# Reading a minibinder interface on a MerR family protein

Target, a MerR HTH family regulatory protein from Actinomycetes: MGDFYGIAEIADAMGLSRQLVAVWRKRRSHGIPEPDAELASGPIWRRETVEPWIERTRGRLGLAGTRESASRSLRLRTCRRVLRLAALMLEEPQRPRVLNEAADQLRDLIHEVDQSADDVVGALLRELIEPVRDPNVPAELLRVPVIESLPLVTAVARNSPDW

Starting minibinder, 90 residues: MSKKLKKLLKKLEKLVEELIKELDDPEDREEYAEAFKKLLKFLMKNPDKKEGENVFAVIFFGTEYMAENSKNKKKAEKLLDEVVEEYAKQ

The target site is mostly helical. One stretch offers nonpolar L83, A86, A87 and L90, bordered by charged R80, R84, E91 and R95. Another runs from R143 past I147, L150 and T154 to W163. Binder helix 2 faces the first, and helix 3 the second.

All structures and changes in binding here are computed predictions, not measurements. Each mutant is compared with its parent, the best design so far, and every substitution is in the binder.

## V58I and F60L

Q: In binder helix 3, V58 rests against target L150 and V153, while binder F60 makes no lasting contact. Does V58I with F60L compromise binding?

A: Yes, predicted binding is compromised, and the parent stays. The mutant cannot be placed reliably on the target. Isoleucine may crowd the site, or losing phenylalanine may disturb the binder's fold.

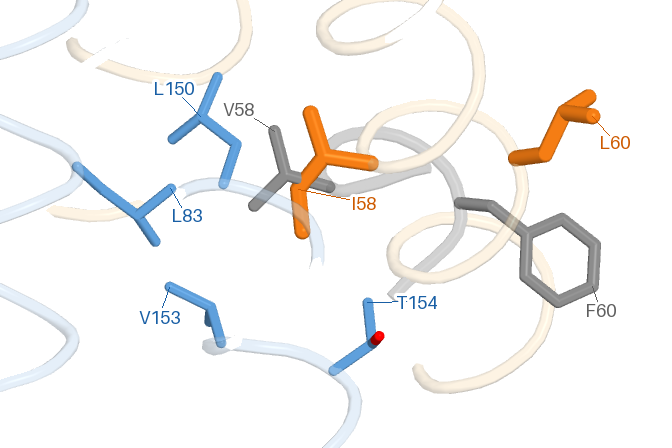
V58I and F60L near target L83, L150, V153 and T154, with old side chains gray, new ones orange and target residues blue. Each close-up shows one of several predicted models, with close polar atoms joined by dashes; the discussion ignores those that don't recur across predictions.

## E51A

Q: E51, in binder helix 3, forms a salt bridge with target R143 and touches I147. Would swapping in alanine be an upgrade?

A: No, a predicted downgrade, with no dependable binding arrangement. Alanine has neither glutamate's charge nor its reach, so the salt bridge, the packing or both probably matter.

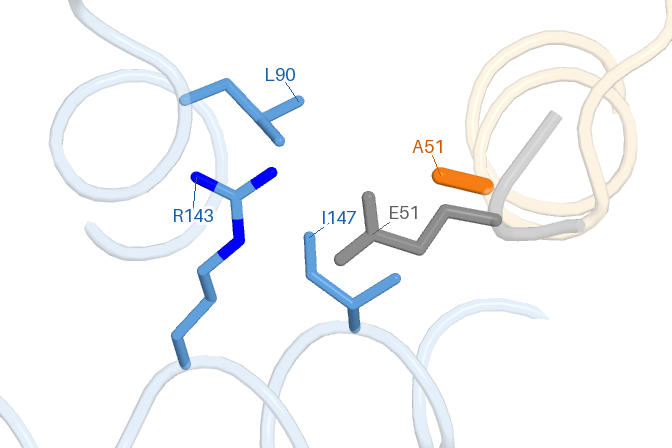
E51A with target L90, R143 and I147.

## D25E and V58S

Q: Binder loop residue D25 pairs with target R80, and binder V58 meets target L150 and V153. Which direction does binding move with D25E and V58S?

A: Downward, in the prediction, and the mutant's position is uncertain. Small, polar serine seems a poor partner for nonpolar side chains, though the longer acid at 25 could also contribute.

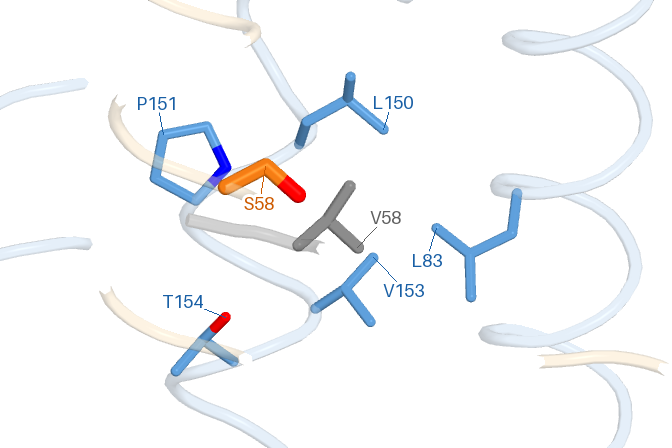
V58S with target L83, L150, P151, V153 and T154.

## F42L and V58Y

Q: F42 in binder helix 2 leans on target L90, and binder V58 on target L150 and V153. Is F42L with V58Y a stronger binder, a weaker binder, or no change?

A: A weaker binder, as modelled, with no trustworthy contacts to inspect. Leucine may cover target L90 less well, and tyrosine may be too large for valine's space.

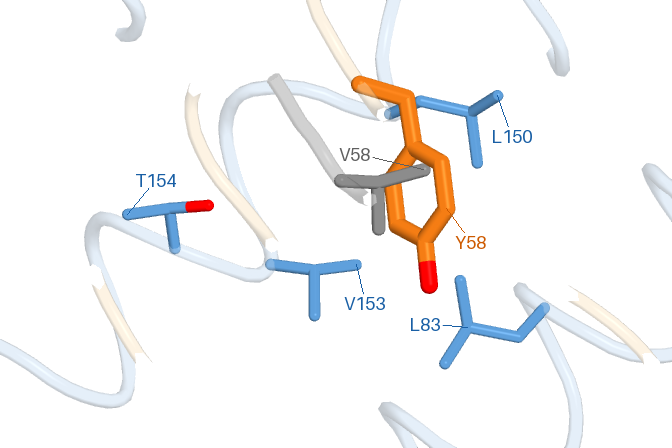
V58Y with target L83, L150, V153 and T154.

## K38V

Q: K38 in binder helix 2 touches target A87 and pairs with E91, but sits near the target's similarly charged R95. Should we expect K38V to boost binding?

A: No, expect about the same binding, so the parent stays. Binder V38 lies against target A87 and E91. Binder E31 gains a salt bridge to target R80, while binder E34 approaches the like charge of target E91. The gains and losses plausibly cancel.

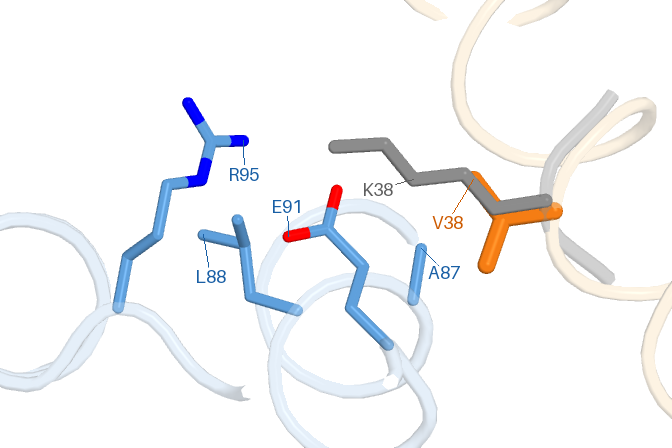
K38V with target A87, L88, E91 and R95.

## E51V and V58F

Q: Binder E51 engages target R143 and I147, and binder V58 meets target L150 and V153. Should E51V with V58F be considered a gain-of-binding mutant?

A: No, it is predicted to lose binding, and no convincing complex emerges. Removing the acid could suffice, as E51A suggests, so we cannot judge the phenylalanine separately.

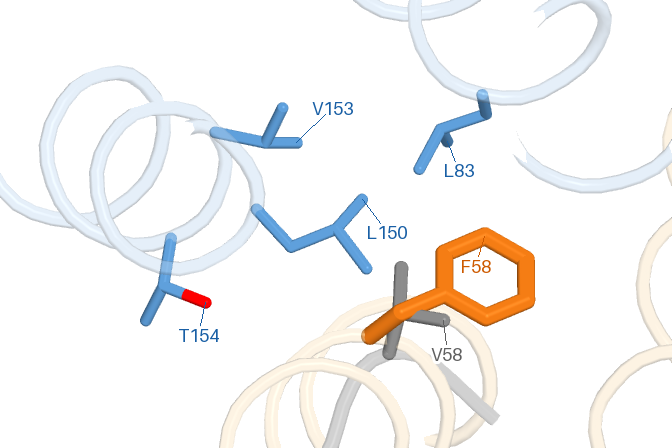
V58F with target L83, L150, V153 and T154.

## E51Q and N54H

Q: In binder helix 3, E51 and N54 both touch target I147, and the glutamate also pairs with target R143. Do E51Q and N54H compromise binding?

A: Yes, modelled binding suffers, and the placement is unreliable. Glutamine keeps roughly glutamate's shape, which hints that charge matters, but the bulkier histidine could also be responsible.

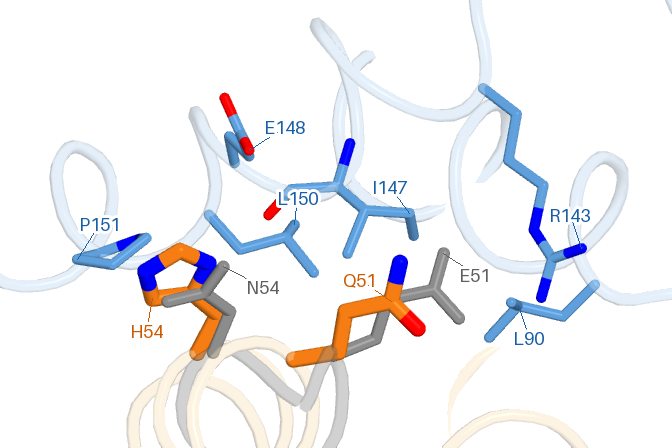
E51Q and N54H with target L90, R143, I147, E148, L150 and P151.

## K38I and A57D

Q: Binder K38 contacts target A87 and E91 near R95, while A57 in binder helix 3 only grazes target T154. Suppose we swap in K38I and A57D. Is that an upgrade?

A: Yes, a large predicted upgrade, and this mutant becomes the parent. Binder I38 sits against target A87 and E91, whereas binder D57 has no consistent partner. Binder E34 gains salt bridges to target R84 and R95, and binder E31 to target R80, although binder V58 loses target L150.

Replacing lysine may relieve repulsion and free binder E34 to reach the arginines. Yet valine also removes that charge, without benefit. Isoleucine's extra bulk or an indirect effect of the aspartate may make the difference, and this pair cannot tell us which.

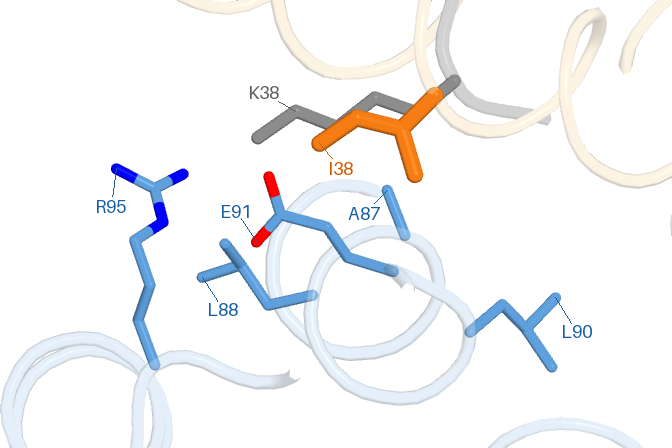
K38I with target A87, L88, L90, E91 and R95.

## A35I

Q: A35 in binder helix 2 scarcely reaches target L83, R84 and A87. Which way does binding move with A35I?

A: Upward, by prediction, and the substitution is carried forward. Binder I35 presses against target L83 and R84, and binder V58 regains target L150. The larger side chain probably fills space that alanine leaves empty. Notice that arginine's hydrocarbon stem can serve as a packing surface.

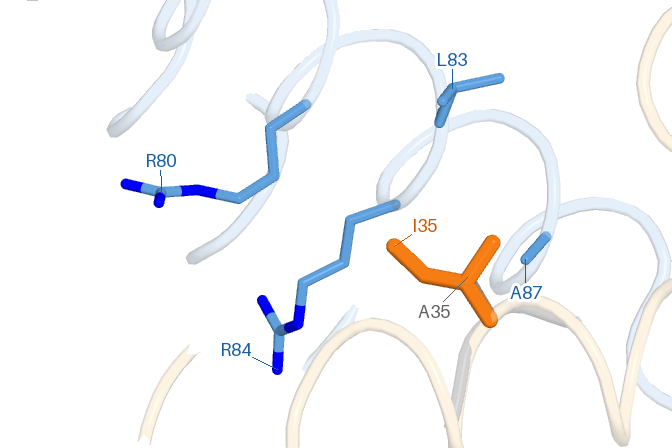
A35I with target R80, L83, R84 and A87.

## E34K and D57F

Q: E34 in binder helix 2 bridges target R84 and R95, while binder D57 holds nothing steadily. Where do E34K and D57F together belong: stronger, weaker or unchanged?

A: Weaker, as computed, so the parent stays. Binder K34 has no stable contact, although binder F57 reaches target Q19, P151 and T154. Contacts shift along helix 3, and binder E31 loses its salt bridge to target R80. Putting a positive charge beside arginines probably costs more than the new packing returns.

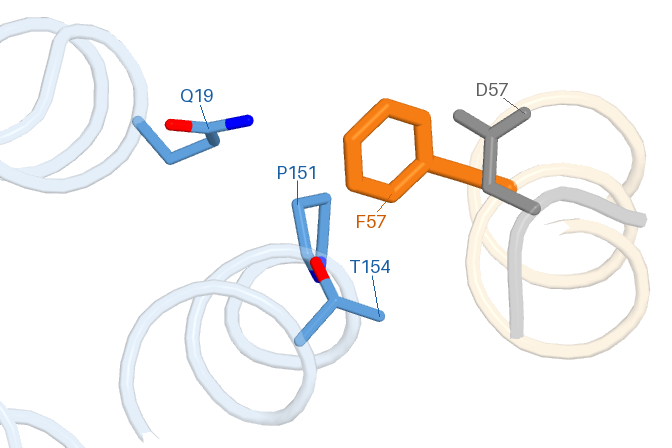
D57F with target Q19, P151 and T154.

## E31Q and L39F

Q: In helix 2, binder E31 lies against target R80 and salt-bridges it, and binder L39 touches target A87. Should we expect a boost from E31Q and L39F?

A: Yes, a boost is predicted, and both join the parent. Binder F39 spreads across target L83, A86, A87 and L90. Binder Q31 hydrogen-bonds to target R80 and lies along it and R84. Binder E27 now pairs with that R80, and binder I35 reaches target A87. Fuller coverage of the nonpolar patch is a plausible reason, though neither substitution is tested alone.

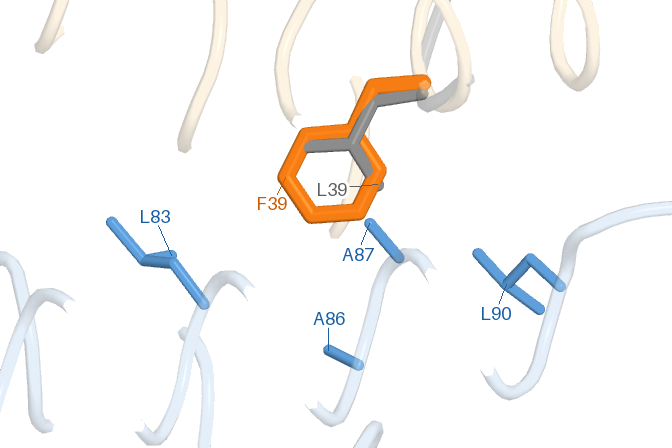
L39F with target L83, A86, A87 and L90.

## E34Q and F39R

Q: Binder E34 pairs with target R84 and R95, and binder F39 covers the patch around target A87. Do E34Q and F39R make a gain-of-binding mutant?

A: No, it loses a great deal of predicted binding and finds no credible seat on the target. Neutralizing the acid should remove its salt bridges, while arginine would bring charge into a nonpolar patch. Either could be costly.

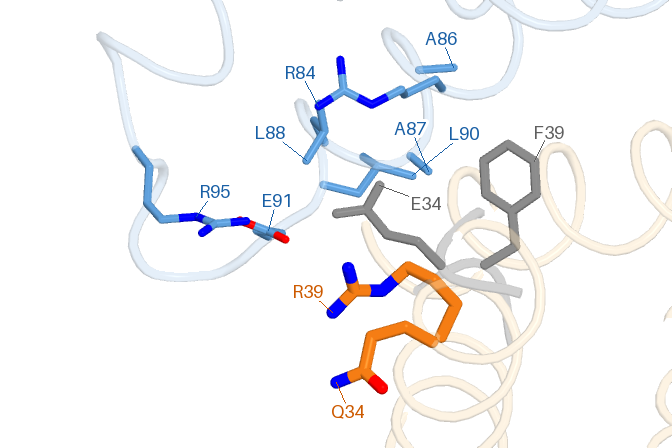
F39R and E34Q with target R84, A86, A87, L88, L90, E91 and R95.

## I35A and I38K

Q: Binder I35 contacts target L83, R84 and A87, and binder I38 contacts target A87 and E91. Does restoring the starting residues, with I35A and I38K, compromise binding?

A: Yes, severely in the prediction, and the parent stays. Binder A35 only brushes the target, and binder K38 recovers its salt bridge to target E91 along with its proximity to R95. Binder Q31 loses its hydrogen bond to target R80, though binder D25 pairs with that arginine. Together, the isoleucines appear worth much more than the recovered salt bridges.

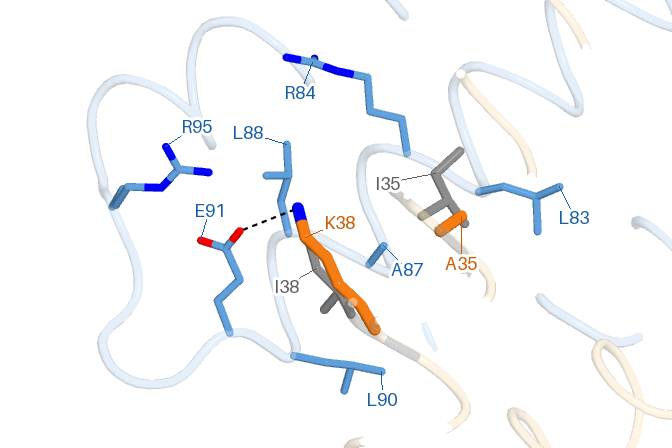
I35A and I38K with target L83, R84, A87, L88, L90, E91 and R95.

## Q31Y and Y32R

Q: In helix 2, binder Q31 hydrogen-bonds to target R80 and touches R84, while binder Y32 rests on target R80. Would Q31Y with Y32R be an upgrade?

A: No, a modelled downgrade. Binder Y31 still touches target R80 and bonds to its backbone, but binder R32 makes no lasting contact. Binder E27 loses target R80, and binder Y65 loses its hydrogen bond to target W163. An added positive charge may unsettle the residues gathered around the target arginine, though the new tyrosine could share the blame.

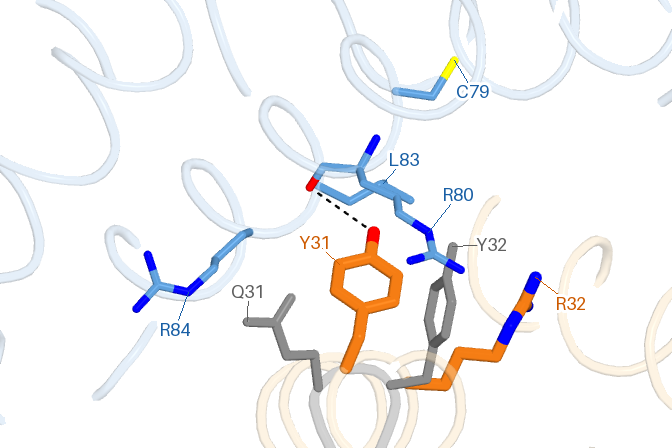
Q31Y and Y32R with target C79, R80, L83 and R84, the old binder overlaid on the new pose.

## E27I and F42L

Q: Toward opposite ends of helix 2, binder E27 pairs with target R80 and binder F42 meets target L90. Which direction does binding take with E27I and F42L?

A: Steeply downward, as predicted, with no well-defined complex. The helix may lose its grip at both ends. F42L has now appeared in two losing mutants, but never alone.

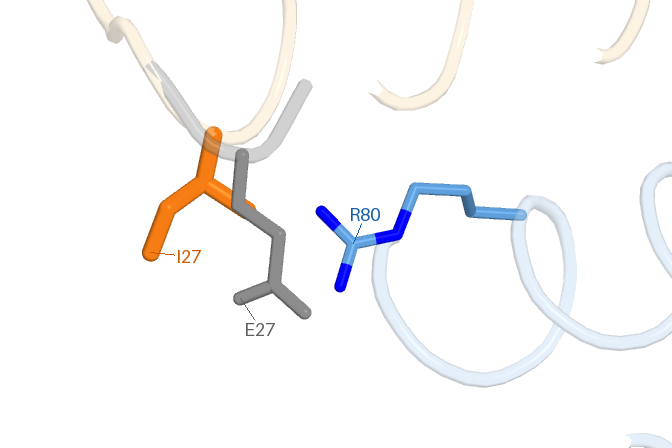
E27I with target R80, the mutant overlaid on the parent's pose.

## Y65M

Q: Y65 in binder helix 3 lies against target W163 and hydrogen-bonds to its backbone. Which bin takes Y65M: stronger, weaker or no change?

A: Essentially no change in predicted binding, so tyrosine stays. Methionine keeps the contact with target W163 without the hydrogen bond, suggesting that this bond adds little.

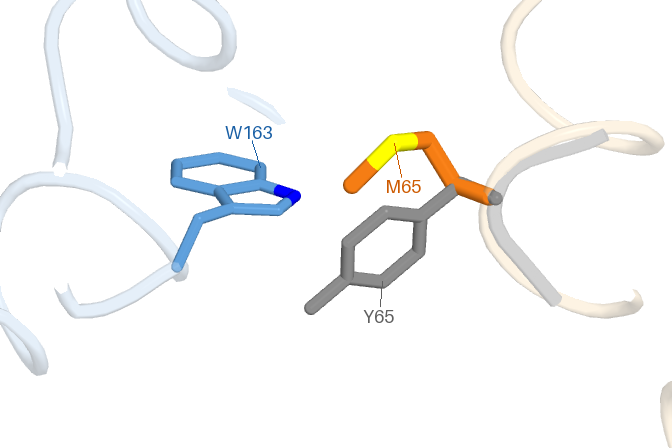
Y65M with target W163, the old binder overlaid on the new pose.

## The resulting design

The best design carries E31Q, A35I, K38I, L39F and A57D, and is predicted to bind far better than the start, with a confidently modelled interface.

Its sequence: MSKKLKKLLKKLEKLVEELIKELDDPEDREQYAEIFKIFLKFLMKNPDKKEGENVFDVIFFGTEYMAENSKNKKKAEKLLDEVVEEYAKQ

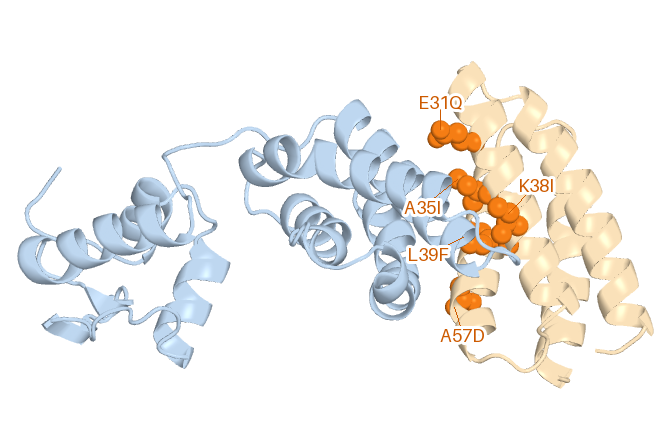
The final complex, with the target pale blue, the binder pale orange and side chains that differ from the start as orange spheres.

## What this target wants

The predictions favor substantial nonpolar side chains on binder helix 2, with I35, I38, F39 and F42 covering the target surface from L83 to E91. Only the gain at 35 is isolated by a single substitution. Around that patch, they favor acidic or neutral polar partners for the arginines: binder E27, D28 and Q31 for target R80, and binder E34 for target R84 and R95.

On helix 3, they favor keeping binder E51 opposite target R143, and compact binder V58 against target L83 and L150, although every replacement at 58 comes with a second substitution. Binder N54 and F61 add contacts whose individual worth is unknown, position 65 accepts tyrosine or methionine, and D57 has no evident interface role.

With the caution that most evidence comes from paired substitutions, the predictions argue against removing the binder's acids at 27, 34 or 51, shrinking its residues at 35 or 42, and placing positive charge at 32, 34, 38 or 39.